# Nanobody mutations against a stress-response A/B barrel protein

The target is a stress-response A/B barrel domain-containing protein from Umbelopsis.

Target sequence: MTVVHVVLVKFKAEVGEAMKQELCNKVVSLKDVIPGIIKASAGKNFSDRSKGFEWGWVFEHTSKKDLDDYAVHPAHQEFVKLLGNYRTDILAFDYEI

Starting nanobody, numbered sequentially along the chain: QVQLQESGGGLVQAGGSLRLSCAASGGTFPLYAMAWFRQAPGKAREFAAGINLRDGSTDYEDSVKGRFTISRDNAKNTMYLQMNSLKPEDTAVYYCAASDMEGVSDLRSPREYLYWGKGTQVTVSS

Modelled complex:
């Protein structure tokens, strides 16, 4: 079953919009190097009902196994390290379709 | 950002014991879960043992249950894996994993963990 992996983030107050956009471009680019990603998108929140979460991304993976493989992939691990320098909070929400 | 450093791997005879350590440092958030995963050559990385750091509950892969014991020292931010009665099929690179995300309910799945160590080799000779 296809897996939808939703991630929301809050950023440190000093982080500018250009850096936030760059981080979103980087995470979406993982589709080009990590197997089993059907599609990926990222964007800035425009709603007020988001508990302060500012940006997010949505990935579709071919299976739960592919999501697990994504989690351990070196390219993803490097992105998580980079993101950690800029984020204050992160939330993940996963479901099957 | 959280950094994980494994130690304690090595070569041991079948029936022997090893104790792995994973020291966590560098994070600004509490860790909620930690686990050991292992990967033999040509195989997928698989769960071995995990611990929920909020309530202390543990989980073990069936083939290691009764032989491996996961524990923690919260004062040192260190997790341990005591491995007894080792078998050749336990030979693998052992990876420490950790999550600073709330609500971890499934200790077995790699997707629950954001941070991964570089691994420590365990080799069990017959």
């Amino acid at each position: 079953m296809t897996v939808v992996h939703v991630v929301l983030v809050k950023f440190k107050a000093e982080v500018g919009e250009a850096m936030k956009q760059e981080l979103c471009n980087k995470v979406v680019s993982l589709k080009d190097v990590i197997p089993g990603i059907i599609k990926a998108s990222a964007g800035k929140n425009f709603s007020d009902r988001s508990k302060g979460f500012e940006w997010g991304w949505v990935f579709e993976h071919t299976s739960k196994k592919d999501l697990d493989d994504y989690a351990v992939h070196p390219a993803h691990q490097e992105f998580v390290k980079l993101l950690g320098n800029y984020r204050t909070d992160i939330l993940a929400f996963d479901y099957e379709i | 950002q959280v950094q994980l450093q494994e130690s304690g791997g090595g070569l041991v005879q079948a029936g022997g014991s090893l104790r792995l350590s994973c020291a966590a440092s560098g994070g600004t958030f509490p860790l909620y879960a930690m686990a050991w995963f292992r990967q033999a050559p040509g195989k997928a990385r698989e769960f071995a043992a995990g611990i929920n750091l909020r309530d202390g509950s543990t989980d073990y892969e069936d083939s290691v249950k009764g032989r491996f014991t996961i524990s923690r020292d919260n004062a040192k931010n260190t997790m341990y894996l005591q491995m007894n009665s080792l078998k050749p099929e336990d030979t693998a690179v052992y990876y420490c994993a950790a999550s600073d995300m709330e609500g971890v309910s499934d200790l077995r799945s790699p997707r629950e963990y954001l941070y991964w160590g570089k691994g420590t080799q365990v080799t069990v000779s017959s």

All structures and changes in binding described here are computed predictions, not measurements.

Mutant 1. D100Q/P110V makes predicted binding much weaker than for the starting design, which serves as the reference. In the binder's CDR3, Gln100 trades the salt bridge between Asp100 and target Arg87 for a hydrogen bond. Val110 keeps the proline's contact with target Asp68 and also reaches Val72. Binder Met101 loses target Ile90 and Leu91, and binder Arg111 loses its backbone hydrogen bond to Asp68. The missing charge pair is a plausible cost, though neither mutation is isolated.

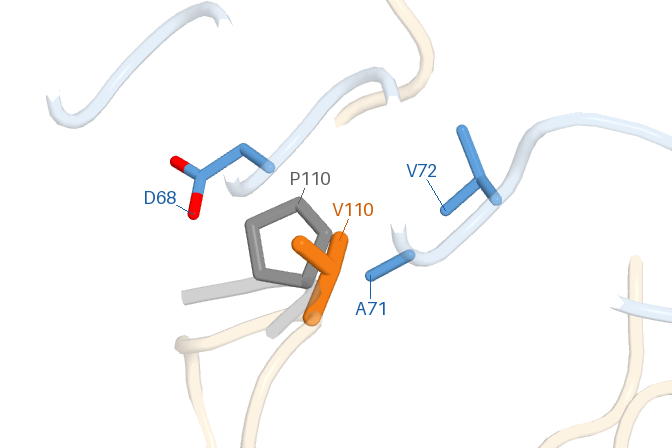
P110V near target Asp68, Ala71 and Val72, with the old side chain gray, the new one orange and target residues blue. Here and below, any dashes link polar atoms that lie close in one sampled model; the discussion ignores those that don't recur across predictions.

Mutant 2. P110G/L114M ranks far below the reference. Binder Pro110 and Leu114 normally rest against target Asp68 and Val80, respectively, but the mutant cannot be placed reliably on the target. Glycine frees the backbone and methionine is more flexible than leucine, so either could loosen CDR3.

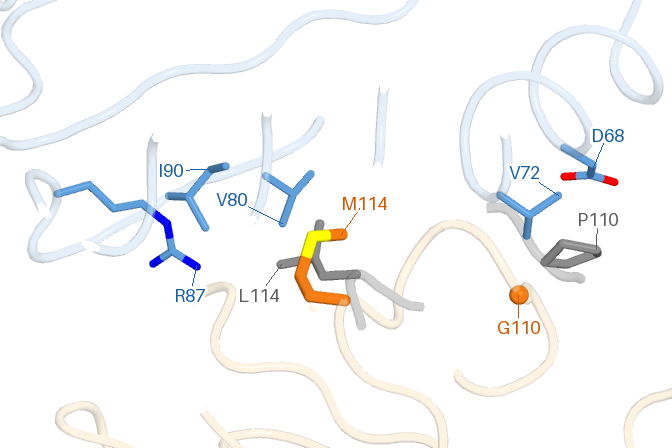
L114M and P110G with target Asp68, Val72, Val80, Arg87 and Ile90.

Mutant 3. F29Y/Y115R is expected to reduce affinity. In CDR1, Tyr29 keeps the phenylalanine's contact with target Thr88 and hydrogen-bonds to its backbone, but loses Arg87. In CDR3, Tyr115 lies against target Val80 and hydrogen-bonds to Arg87, whereas Arg115 only grazes Val80. Binder Met101 also loses target Leu91. New hydrogen bonds from binder Gln1 to target Asn85 and the Lys81 backbone apparently do not compensate.

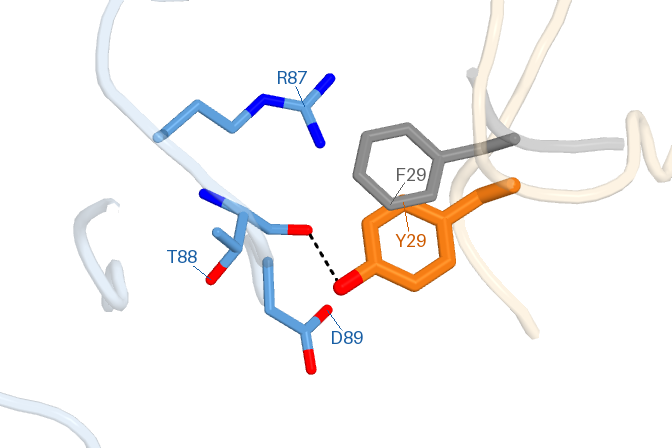
F29Y beside target Arg87, Thr88 and Asp89.

Mutant 4. With F29S/R111Y, predicted affinity decreases sharply. Serine removes the binder ring that meets target Arg87 and Thr88. Tyrosine replaces Arg111, a CDR3 residue that sits against helical target residues Leu67 and Asp68 and holds Asp68 through both a salt bridge and a backbone hydrogen bond. A neutral ring cannot supply that charge, but the modelled binding mode is too uncertain to apportion the loss.

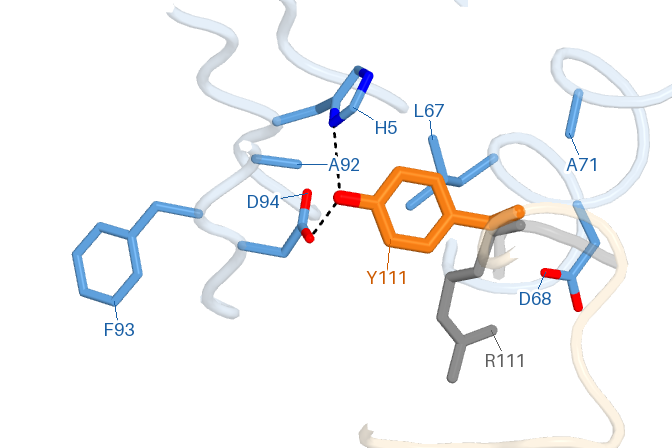
R111Y with target His5, Leu67, Asp68, Ala71, Ala92, Phe93 and Asp94.

Mutant 5. For P110M/R111K, the predicted effect is strongly negative. Both original binder residues contact target Asp68, and no dependable arrangement emerges without them. Lysine preserves the positive charge, so charge alone seems insufficient here: the proline's rigidity, the arginine's broad guanidinium group, or both may matter.

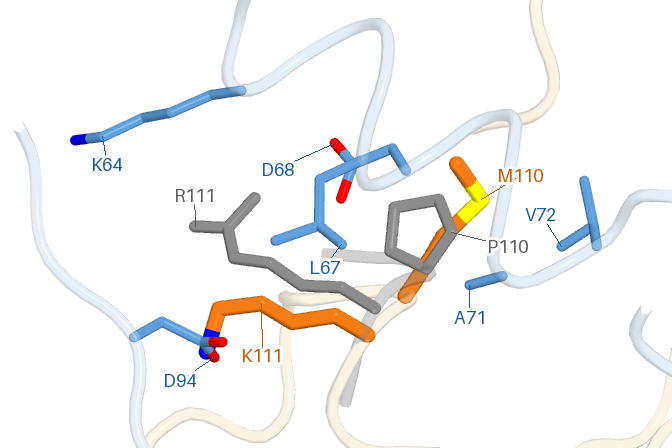
R111K and P110M with target Lys64, Leu67, Asp68, Ala71, Val72 and Asp94.

Mutant 6. L114R alone gives much weaker predicted binding. Binder Leu114 makes a hydrophobic contact with Val80 on a target helix, and with arginine the complex no longer has a well-defined geometry. A long, positive side chain probably suits neither this nonpolar spot nor the nearby target Arg87.

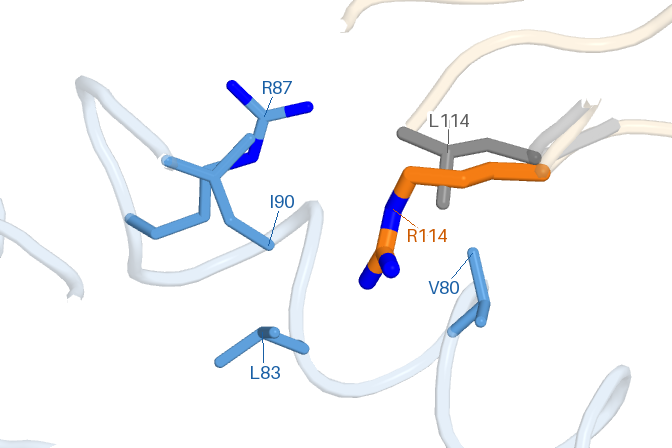
L114R with target Val80, Leu83, Arg87 and Ile90.

Mutant 7. F29Y/L114P ranks lower than the reference. Binder Tyr29 again hydrogen-bonds to the backbone of target Thr88 while losing Arg87, and binder Met101 again loses target Leu91. Pro114 only brushes target Val80, probably because its ring lacks leucine's reach. The individual contributions cannot be separated.

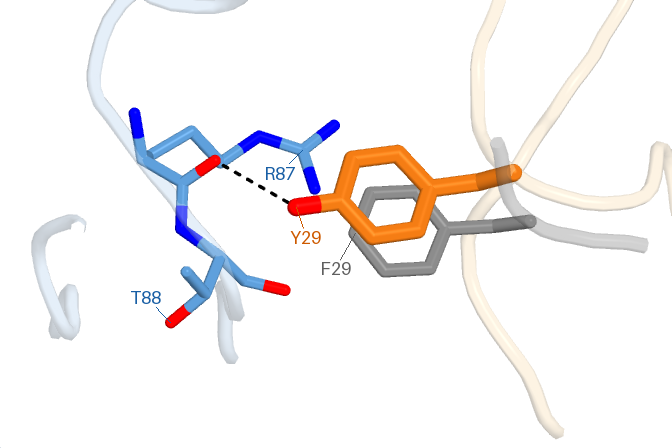
F29Y beside target Arg87 and Thr88.

Mutant 8. R111L is expected to reduce affinity greatly. Binder Leu111 still meets target Leu67, but the packing, salt bridge and backbone hydrogen bond with Asp68 all disappear, as does binder Met101's contact with target Leu91. This single mutation suggests that hydrophobic contact with Leu67 cannot replace the arginine's hold on Asp68.

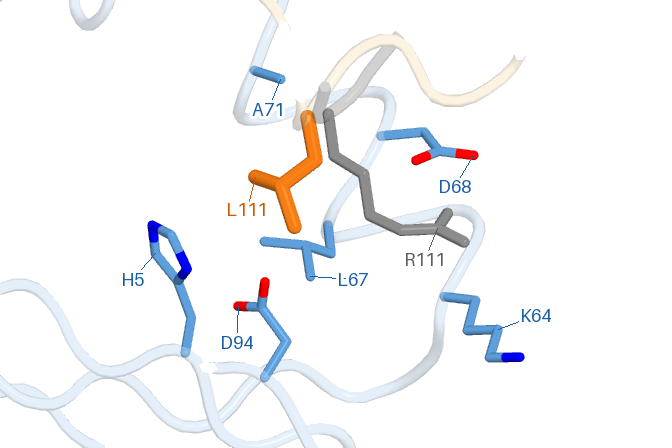
R111L with target His5, Lys64, Leu67, Asp68, Ala71 and Asp94.

Mutant 9. Predicted affinity decreases with L114V. Binder Val114 has only glancing contact with target Val80 and Arg87, where leucine sits firmly against Val80. Valine is hydrophobic but one carbon shorter, which suggests that this position needs reach as well as nonpolar character.

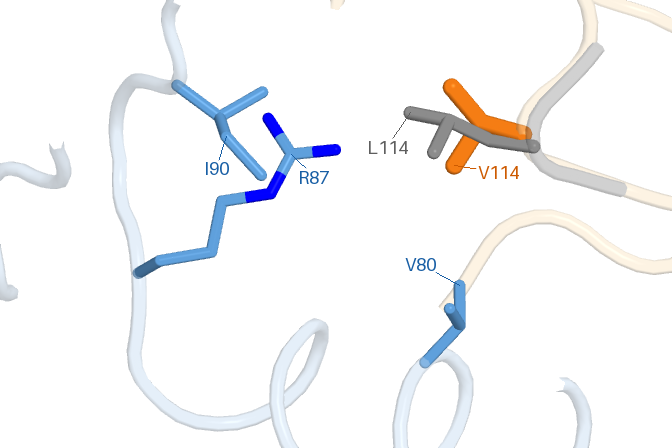
L114V with target Val80, Arg87 and Ile90.

Mutant 10. Y113F makes predicted binding stronger. Neither tyrosine nor phenylalanine at this CDR3 position contacts the target consistently, so the contacts do not explain the gain. Removing the hydroxyl might affect how the loop settles next to binder Leu114 and Tyr115. This mutant becomes the reference.

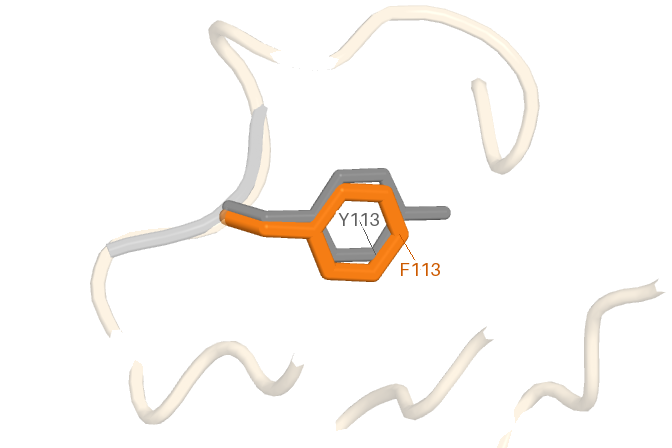
Y113F, with no target residue close enough to be drawn.

Mutant 11. D100Y/P110D ranks far below the new reference, and its placement on the target is uncertain. Binder Tyr100 cannot form the aspartate's salt bridge with target Arg87, while Asp110 puts a negative charge where proline meets target Asp68. Either change could spoil the charge complementarity.

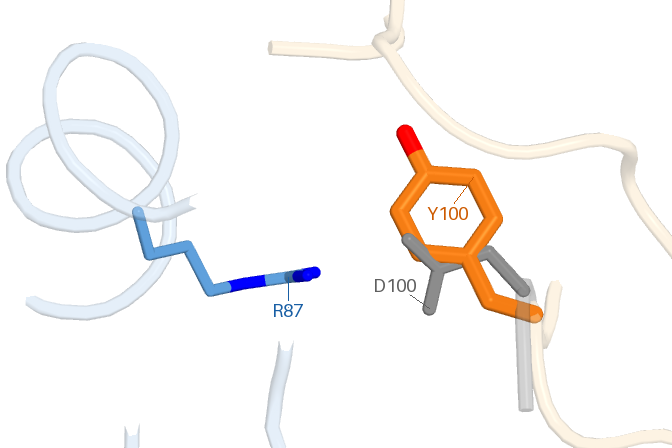
D100Y near target Arg87, with the mutant laid onto the earlier design's pose.

Mutant 12. For Y32K/T58I, the predicted effect is positive. Binder position 32 in CDR1 and position 58 in CDR2 make no lasting target contact before or after. The contact between binder Leu114 and target Val80, seen in the starting design, registers again. The benefit is presumably indirect and cannot be assigned to either mutation. Both join Y113F in the reference.

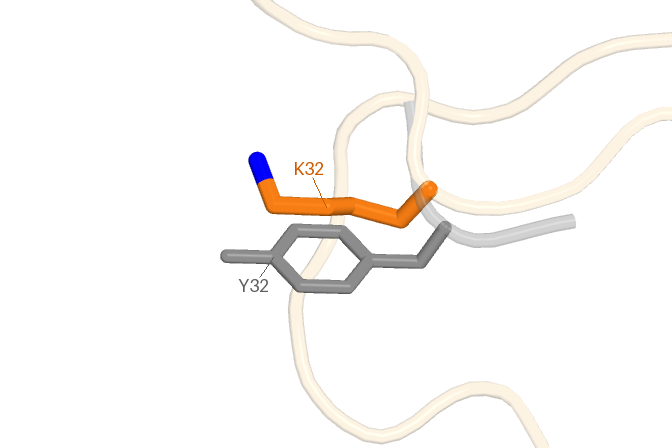
Y32K, with no target residue close enough to be drawn.

Mutant 13. With E102P/S109E, predicted affinity falls steeply. In CDR3, Pro102 just reaches target Ile90, where the glutamate has no persistent contact, and binder Met101 gains target Ala92. Glu109 replaces a serine that skims target Asp68, bringing two negative charges close together. Repulsion is a likely cost, although the proline may also strain the loop.

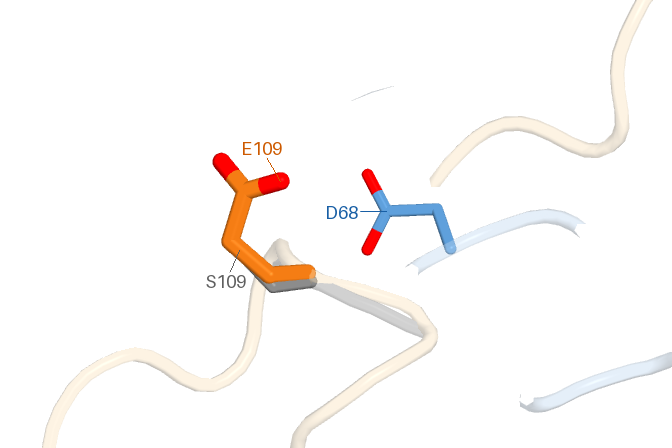
S109E beside target Asp68.

Mutant 14. R111Q gives much weaker predicted binding. Like leucine, binder Gln111 retains target Leu67 but loses the interactions with Asp68. Binder Glu112 also ends up near the like-charged target Asp94. A neutral polar side chain appears to be no substitute for arginine on this acidic part of the target.

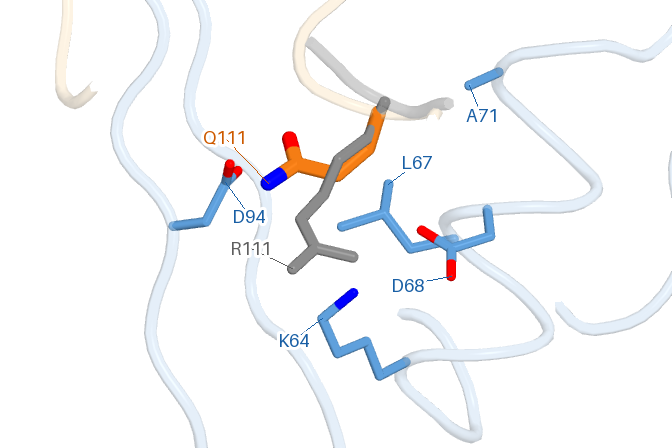
R111Q with target Lys64, Leu67, Asp68, Ala71 and Asp94.

Mutant 15. P110V/Y115H leaves predicted affinity about unchanged. Binder Val110 again contacts target Asp68 and Val72, and binder Arg111 again loses its backbone hydrogen bond. His115 only skims target Val80 and Arg87, giving up the tyrosine's packing and hydrogen bond. These losses are either modest or offset by the added contact. Valine's tolerance here points toward D100Q as the larger problem in mutant 1, although the backgrounds differ. The reference is kept.

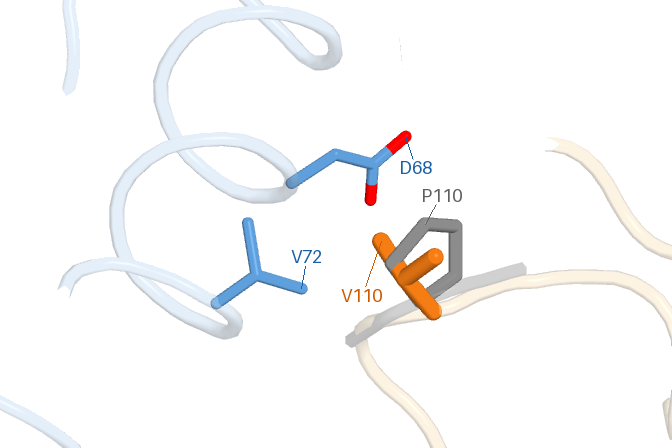
P110V beside target Asp68 and Val72.

Mutant 16. L114V, now on the current reference, ranks lower. Binder Val114 once more makes only marginal contact with target Val80 and Arg87, and a gained contact between binder Met101 and target Ala92 does not make up for it. The agreement with mutant 9 supports a need for leucine's length.

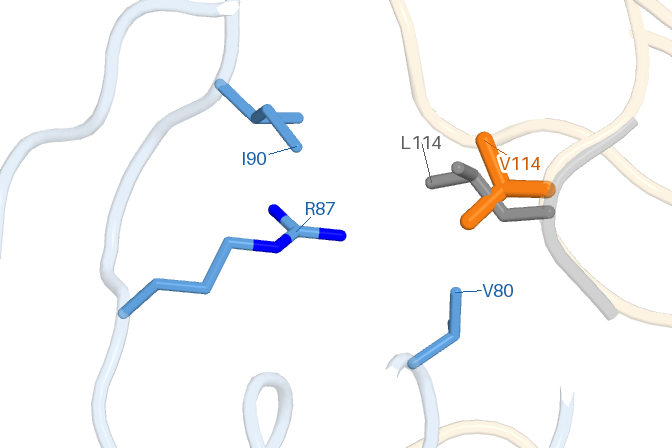
L114V with target Val80, Arg87 and Ile90.

Mutant 17. L31P/S109P is expected to enhance affinity. Position 31 in CDR1 has no regular target contact with either residue, and Pro109, like the serine, only grazes target Asp68. Binder Tyr115 gains contact with target Lys81. The prolines may restrain their loops in a favorable shape, but neither is tested alone. Both are carried into the reference.

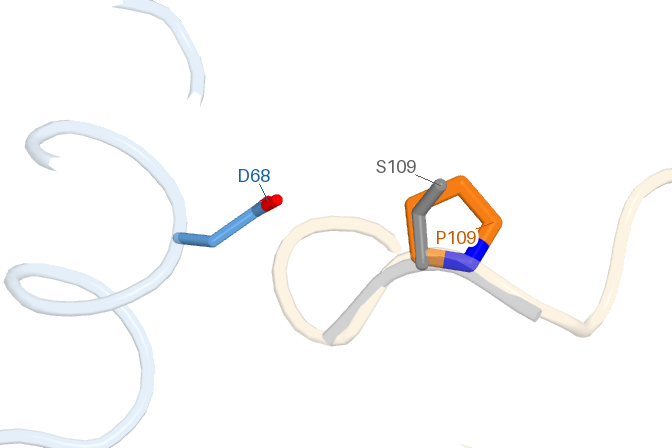
S109P beside target Asp68.

Mutant 18. P109Y ranks about level with the reference. Binder Tyr109 stays at the fringe of target Asp68, while binder Pro110 gains contact with target Val72 and binder Arg111 sits more closely against Asp68. These additions bring no clear predicted benefit, and proline is evidently not essential at position 109. The reference keeps Pro109.

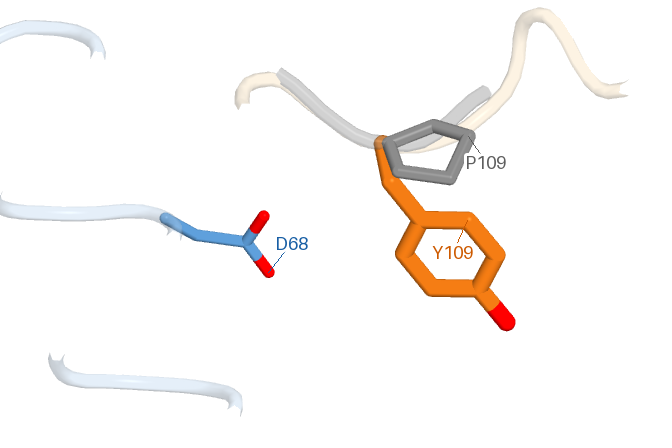
P109Y beside target Asp68.

Mutant 19. R111K/L114I makes predicted binding much weaker. Binder Lys111 keeps target Leu67 and the backbone hydrogen bond to Asp68, but its salt bridge switches from Asp68 to Asp94. Ile114 still rests on target Val80. Binder Glu112 approaches the like-charged Asp94, and binder Tyr115 loses target Lys81. The redirected salt bridge fits the other losses at position 111, though isoleucine may contribute too.

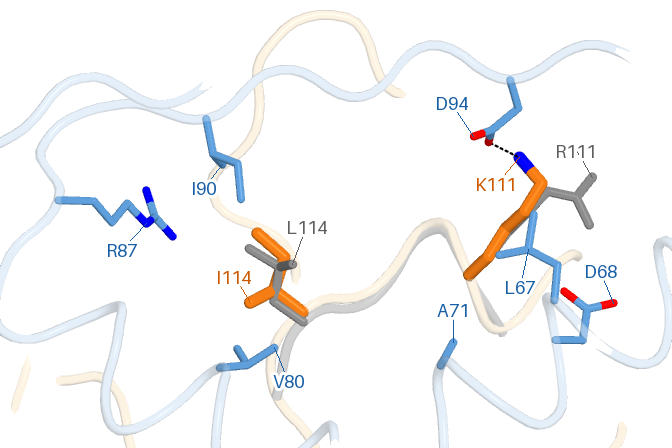
R111K and L114I with target Leu67, Asp68, Ala71, Val80, Arg87, Ile90 and Asp94.

The best design overall is mutant 17, which carries L31P/Y32K/T58I/S109P/Y113F. It ranks far above the starting design, and its interface is predicted with confidence.

Final sequence: QVQLQESGGGLVQAGGSLRLSCAASGGTFPPKAMAWFRQAPGKAREFAAGINLRDGSIDYEDSVKGRFTISRDNAKNTMYLQMNSLKPEDTAVYYCAASDMEGVSDLRPPREFLYWGKGTQVTVSS

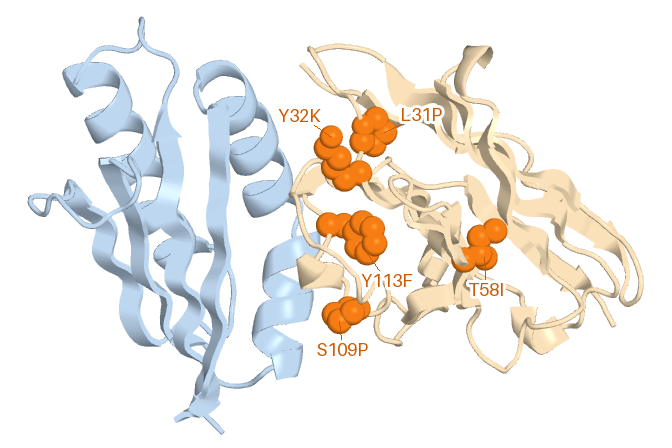
The final complex, with the target pale blue, the binder pale orange and side chains that differ from the start as orange spheres.

The predictions favor a binder whose CDR3 pairs with two charged target residues and covers the nonpolar surface around them. The clearest preferences are arginine at binder position 111, against target Leu67 and Asp68, and leucine at 114, against target Val80. Aspartate at 100 is favored opposite target Arg87, although it is only ever replaced alongside another residue.

Binder Pro110 contacts target Asp68, and binder Tyr115 meets target Val80, Lys81 and Arg87, but valine and histidine are tolerated together at these positions. Binder Met101 covers target strand residues Ile90 and Leu91, framework Arg45 meets target Val72, and framework Trp116 meets Val72 and Gln77. These three binder residues are never varied, so their importance is untested.

The predictions disfavor replacing Arg111, shortening or charging Leu114, and combinations that remove Asp100 or put acidic residues at binder positions 109 or 110 near target Asp68. Every predicted gain comes from positions with little or no direct target contact, so the favored approach is to preserve the central contacts and vary the loop residues around them.